Design review: a minibinder against a NIPSNAP domain-containing protein

A tryptophan on one of the target's helices was the most distinctive residue of this site, offering a broad aromatic surface to a 94-residue minibinder. The target was a NIPSNAP domain-containing protein from Pseudomonadota. All structures and outcomes here reflect how a predictive model saw the interface, and none was measured in a laboratory.

Target sequence: MIGVGRSAQIIGDPQAAMAFAASMTEHIKGWPGVQRATCWASLAGATGTVAWWLEMTDLAAFEALNTAIASDKTYWAKVTEARDKGYFAPQSFHDNLMRQVA

Starting design: SELERRARERLRKVKEAANRGLSPERLREYAEELAEEIAEAYREEERSGSIDWLEAIQIIARVFAEALRGASDGELAVIIPFYSLVMNILYSPS

Structure prediction before any mutation:
Amino acid sequence: MIGVGRSAQIIGDPQAAMAFAASMTEHIKGWPGVQRATCWASLAGATGTVAWWLEMTDLAAFEALNTAIASDKTYWAKVTEARDKGYFAPQSFHDNLMRQVA
Amino acid sequence: SELERRARERLRKVKEAANRGLSPERLREYAEELAEEIAEAYREEERSGSIDWLEAIQIIARVFAEALRGASDGELAVIIPFYSLVMNILYSPS
Repeated sequence: MIGVGRSAQIIGDPQAAMAFAASMTEHIKGWPGVQRATCWASLAGATGTVAWWLEMTDLAAFEALNTAIASDKTYWAKVTEARDKGYFAPQSFHDNLMRQVA
Repeated sequence: SELERRARERLRKVKEAANRGLSPERLREYAEELAEEIAEAYREEERSGSIDWLEAIQIIARVFAEALRGASDGELAVIIPFYSLVMNILYSPS
């Protein structure tokens, strides 16, 4: 099992940012090979953190997913919306690719 | 565009470095240097008005998707952190 994580810090309206995060998560669920997609907001620790988590079978699925993302016009329109509305701090995005251990 | 050309070349160099078996530390240092070179190309084109921020991230995403095609596990382990470095720079205010 392969997991892909992306985290960011909210700097805009928290309600709007979380509504956007939910909308993005629903779109991501439709991506090819994605078995699970969730979005999390920090309860304690790094306040204002939002994190997306995607699960897929293997690296071949991950490669196919990235090819699909590059041409996903709806995804890029949502990314543009987030930037234009100022939902997240631009320097706060952190990506991680993980393999399941247990 | 100049950004696209430089990004494609820098990604090729990262893949080649991974295939040469550079240590993780050397690969990280090299990837950081290459990411900054892409950032310089973006800043130059942005100053001249030939590209904006959205166009830059779309170009980088396309080039990254091209680099993933047929990539080995070893190449992916380098390309993914490299992509994050480049995107963080592009997300930063100028």

The binder's third helix laid I57, Q58 and A61 against that tryptophan, target W76. Its fourth helix ran from L76, beside target L59, to Y91, beside target P90 and F93. Each mutant was made from the current lead, initially the starting design, and compared with it.

The first mutant, R62L/R69Q/S84N/Y91K, ranked worse, and the model could not place it reliably on the target. Binder R62, R69 and S84 had made only glancing contacts, whereas Y91 had rested against target P90 and F93. Losing that ring was a plausible cause, though the changes were not separated here.

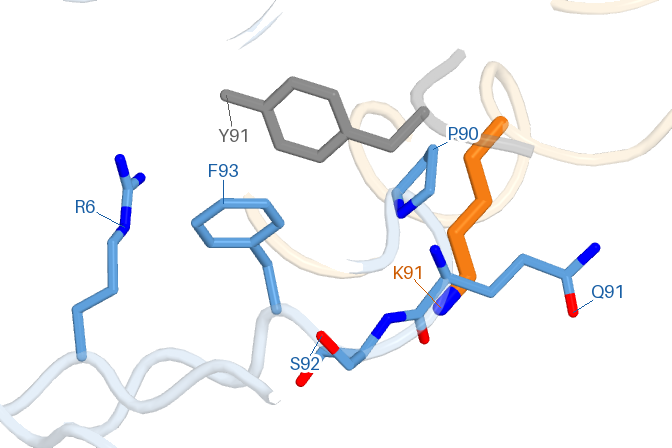
Y91K laid onto the earlier design's pose near target R6, P90 and F93, with the old side chain gray, the new one orange and target residues blue. Each close-up shows one of several predicted models, with close polar atoms joined by dashes; the description keeps to bonds found in a majority of the models.

K15R was predicted to weaken binding, leaving the pose uncertain. Binder K15 sat on the first helix with no consistent target contact, so the contacts did not explain this. Such sensitivity to a mild, remote change suggested that the starting pose was fragile.

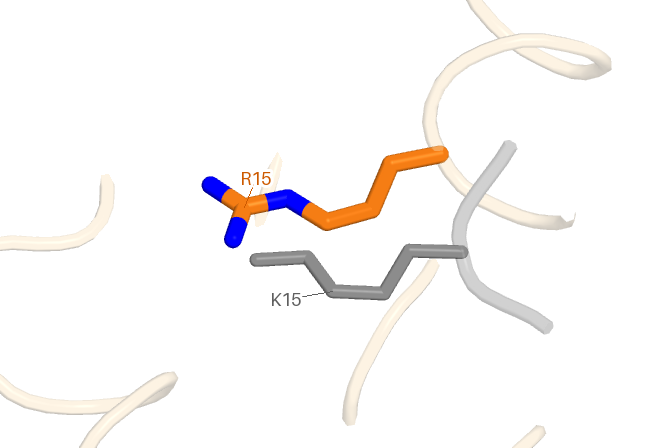
K15R, with no target residue close enough to be drawn.

With S84K, predicted binding was reduced. The serine, on the binder's fourth helix, had grazed target D95. Lysine might have paired with that acid, but no dependable pose emerged to show it.

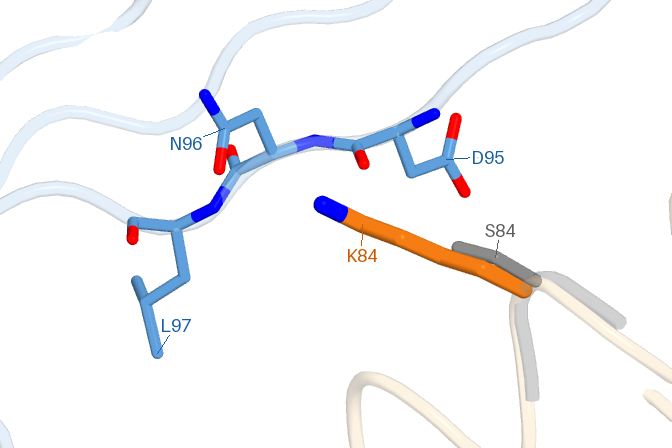
S84K laid onto the earlier design's pose near target D95, N96 and L97.

A61S/A71S/L76M/Y83L ranked worse and had no settled placement. Binder A61 had lain against target W76 and binder L76 against target L59, while the other positions were marginal. A hydroxyl next to the tryptophan may have been unfavorable, but no change could be singled out.

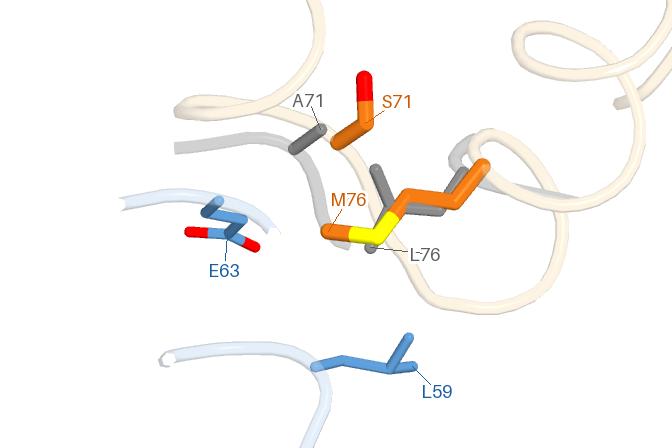
L76M and A71S with target L59 and E63.

Y91K alone was also predicted to weaken binding, and its pose was unresolved. A flexible, charged lysine was probably a poor substitute for a flat ring against target P90 and F93. This change could by itself have accounted for the first mutant's result.

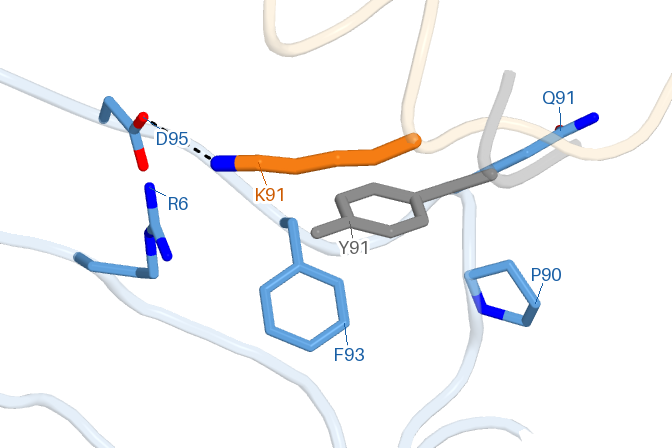
Y91K with target R6, P90, Q91, F93 and D95.

Predicted binding fell with D73T/S84A/Y91L/S92H, which yielded no trustworthy complex. Binder D73, S84 and S92 had only brushed the target. Leucine kept position 91 hydrophobic but lacked tyrosine's ring and hydroxyl, which may have contributed.

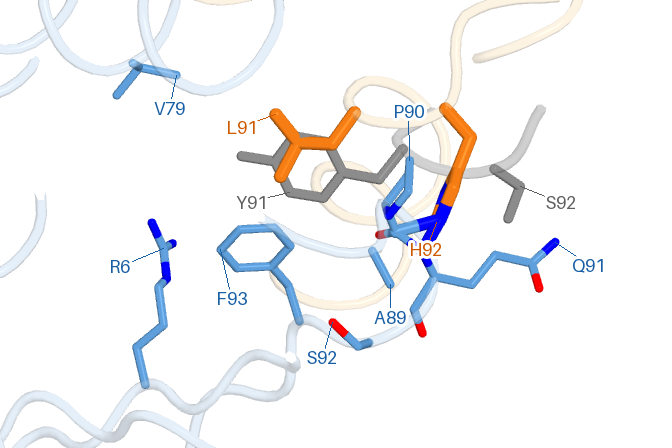
Y91L and S92H with target residues including R6, V79, P90 and F93.

L76P left predicted binding essentially unchanged and was not kept. The binder's leucine had leaned on target L59, whereas proline only skimmed target L97. Binder Y91 meanwhile lost target P90 and gained a hydrogen bond to target R6. Proline is often tolerated near the start of a helix, and the leucine contact appeared dispensable.

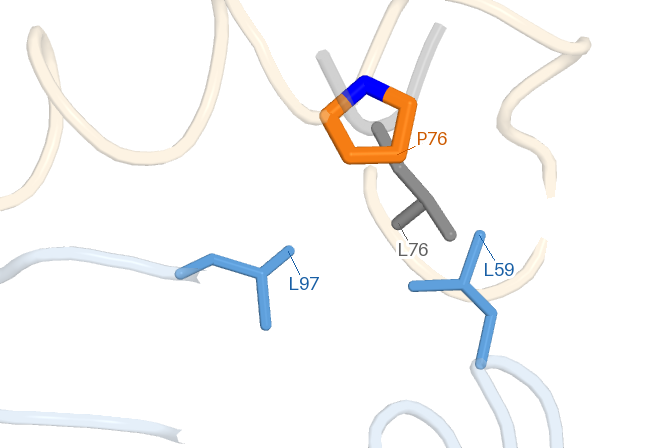
L76P with target L59 and L97.

A65Q/A71R/N88H/Y91W ranked worse, with no clear binding mode. Binder A65 had sat against target N66, and binder N88 had hydrogen-bonded to the backbone of target F93. Every replacement was larger, so crowding was possible, and keeping a ring at position 91 did not suffice in this combination.

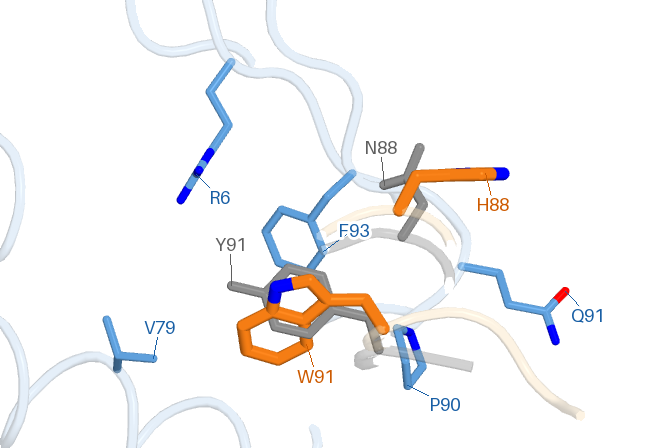
Y91W and N88H laid onto the earlier design's pose near target R6, P90, Q91 and F93.

S92N reduced predicted binding. The serine, in the loop after the binder's fourth helix, had lightly touched target P90 and Q91. The asparagine mutant could not be positioned with confidence, and those faint contacts did not explain why.

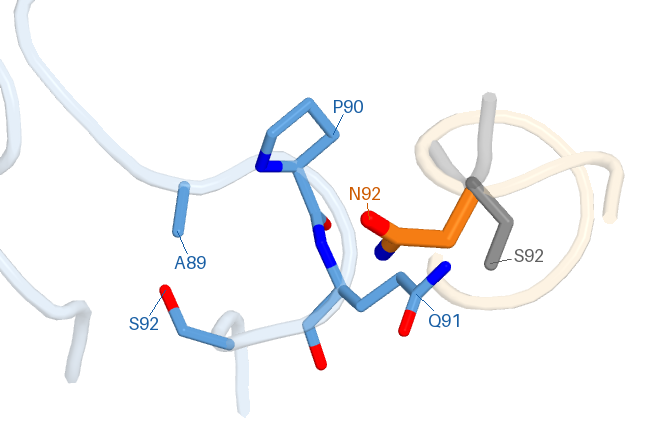
S92N laid onto the earlier design's pose near target P90 and Q91.

A61S/R62M/A65L/L68I was predicted to weaken binding and left the complex ill-defined. These changes lay along the binder's third helix, where A61 had met target W76, and A65 and L68 had met target N66. Extra bulk or altered branching may have spoiled a close fit.

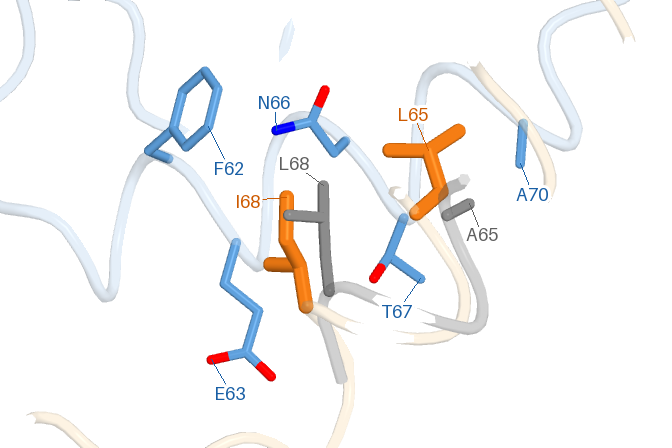
A65L and L68I with target F62, E63, N66, T67 and A70.

Y91Q ranked worse, again without a reliable pose. Glutamine could form hydrogen bonds but offered no ring to target P90 and F93. Together with the lysine result, this suggested that tyrosine's shape and nonpolar surface mattered.

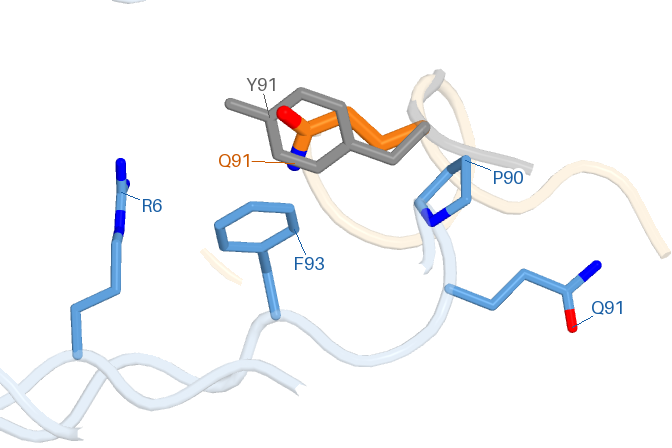
Y91Q laid onto the earlier design's pose near target R6, P90, Q91 and F93.

For W53Q/L68S/Y83R/S84K, predicted binding was reduced and the placement doubtful. The mutant gave up the hydrophobic side chains of binder W53 and L68, which had met target R83 and N66 respectively. It also included S84K, already unfavorable alone, so the cause was ambiguous.

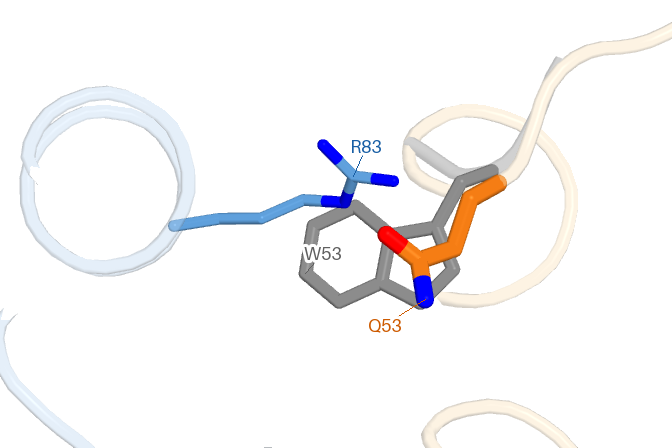
W53Q laid onto the earlier design's pose near target R83.

S92D greatly improved predicted binding and became the current lead. Where serine had grazed target P90 and Q91, aspartate settled against P90. Binder N88 gained contact with target Q91 and F93, and binder Y91 with target R83. Because the similarly sized asparagine had ranked worse, the negative charge probably mattered, perhaps by steadying the end of the binder, although no salt bridge appeared.

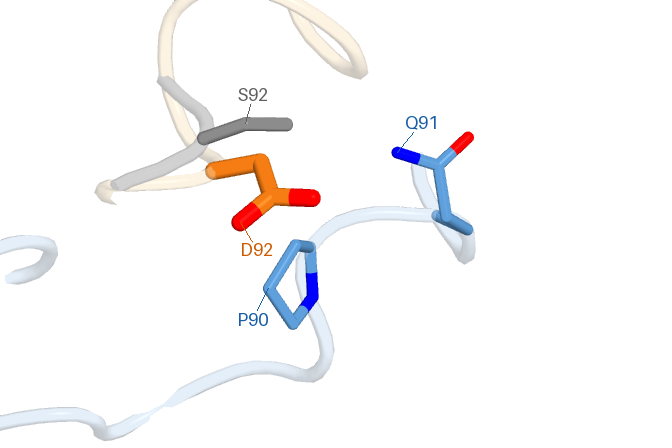
S92D with target P90 and Q91, the old binder laid onto the new pose.

P93S, made on that lead, ranked far worse. The binder's loop proline had only brushed target R83, and serine made no lasting contact. The pose shifted: binder W53 left target T80 and R83 for F93, and binder A61 lost target A70. A new salt bridge from binder D52 to target R83 and contact from binder L54 to target V79 did not compensate. Proline's rigidity may have helped hold the binder's tail in place.

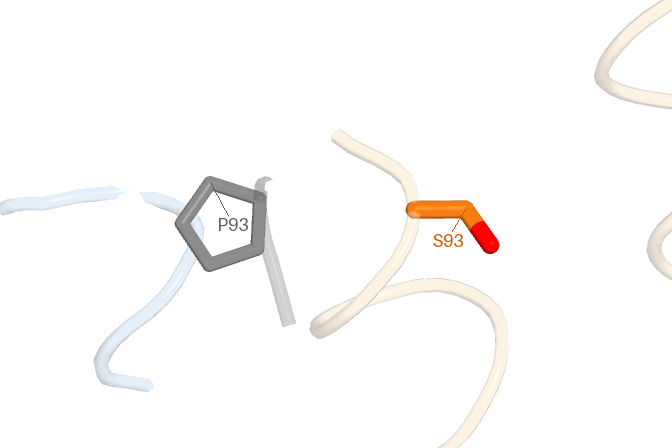
P93S, the old binder laid onto the new pose, with no target residue close enough to be drawn.

Q58M was predicted to strengthen binding greatly and joined S92D in the current lead. Glutamine, on the binder's third helix, had contacted target W76, and methionine kept that contact while reaching target S71 and K73. Its flexible, nonpolar chain probably suited the indole and the hydrocarbon part of the lysine better than an amide had. The backbone of binder Y91 also gained a hydrogen bond to target R83.

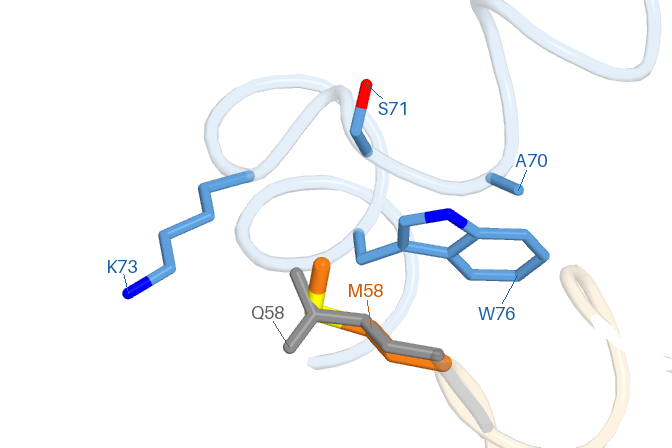
Q58M with target A70, S71, K73 and W76.

Predicted binding was about unchanged by W53F, so the current lead stayed. Both rings rested against target T80 and R83, suggesting that the smaller one supplied enough surface. Binder N88 traded a hydrogen bond with target Q91 for one to the backbone of target S92.

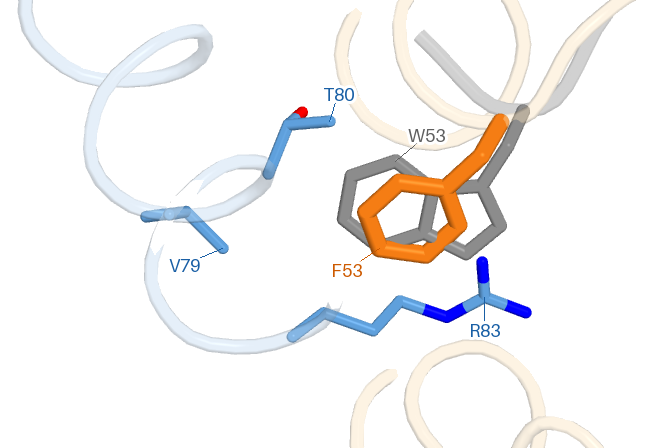
W53F with target V79, T80 and R83.

W53F/L54P/I57L/S84R ranked better and became the current lead. Binder F53 retained target T80 and R83, P54 touched target W76 as leucine had, and L57 added target V79 to its W76 contact. Binder S84 had by then been hydrogen-bonding to target D95. Arginine formed a salt bridge with that acid and lay along target F93 and H94, though close to the like charge of target R6.

Elsewhere, binder Y91 gained target V79, while binder I80, N88 and L90 lost contacts with target D95, F93 and R83 respectively. W53F alone had been neutral, so the gain probably involved the other changes, but none was isolated. Lysine at 84 had ranked worse in the starting design, so positive charge alone was not an adequate explanation.

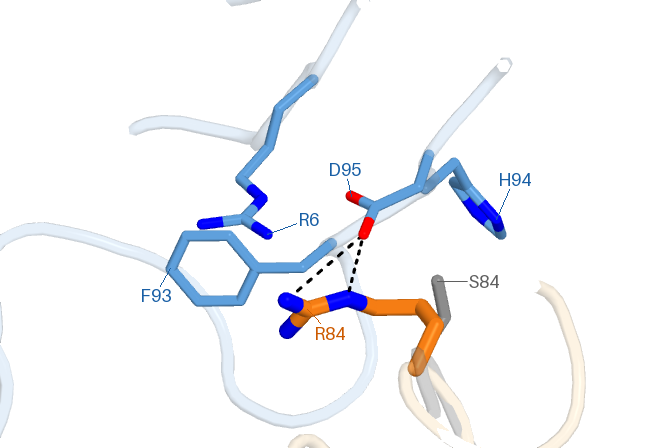
S84R with target R6, F93, H94 and D95.

This mutant was the best overall, carrying W53F/L54P/I57L/Q58M/S84R/S92D. It ranked far better than the start, and its interface was predicted with confidence.

Final design: SELERRARERLRKVKEAANRGLSPERLREYAEELAEEIAEAYREEERSGSIDFPEALMIIARVFAEALRGASDGELAVIIPFYRLVMNILYDPS

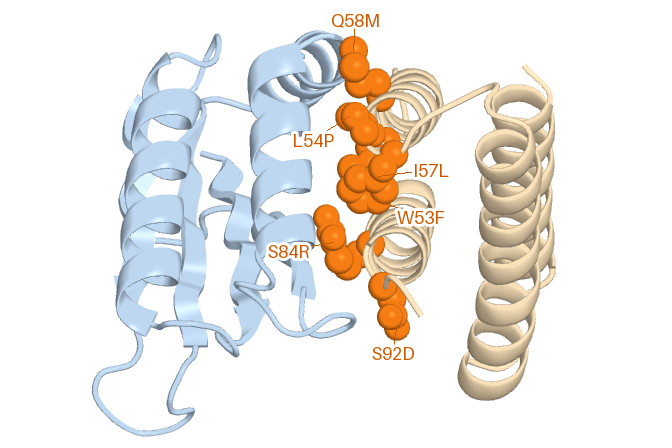
The whole final complex, with the target pale blue, the binder pale orange and side chains that differ from the start as orange spheres.

The predictions favored nonpolar cover around target W76, supplied by binder P54, L57, M58, A61 and M87, with the clearest evidence for methionine at 58. Either tested aromatic ring served at binder 53 against target T80 and R83, and binder L68 and I80 covered target F62. Along the target's loop, the predictions favored binder Y91 against P90 and F93, N88 bonding to the backbone, and aspartate at 92 followed by proline. Salt bridges from binder R84 to target D95 and from binder D73 to target R99 were present, but their separate value was untested.

The predictions disfavored lysine or glutamine at binder 91, asparagine at 92, serine at 93 and lysine at 84. Apart from P93S, those changes were tested only on the apparently fragile starting design, where even remote K15R ranked worse, so they were weaker warnings than the loss of the proline.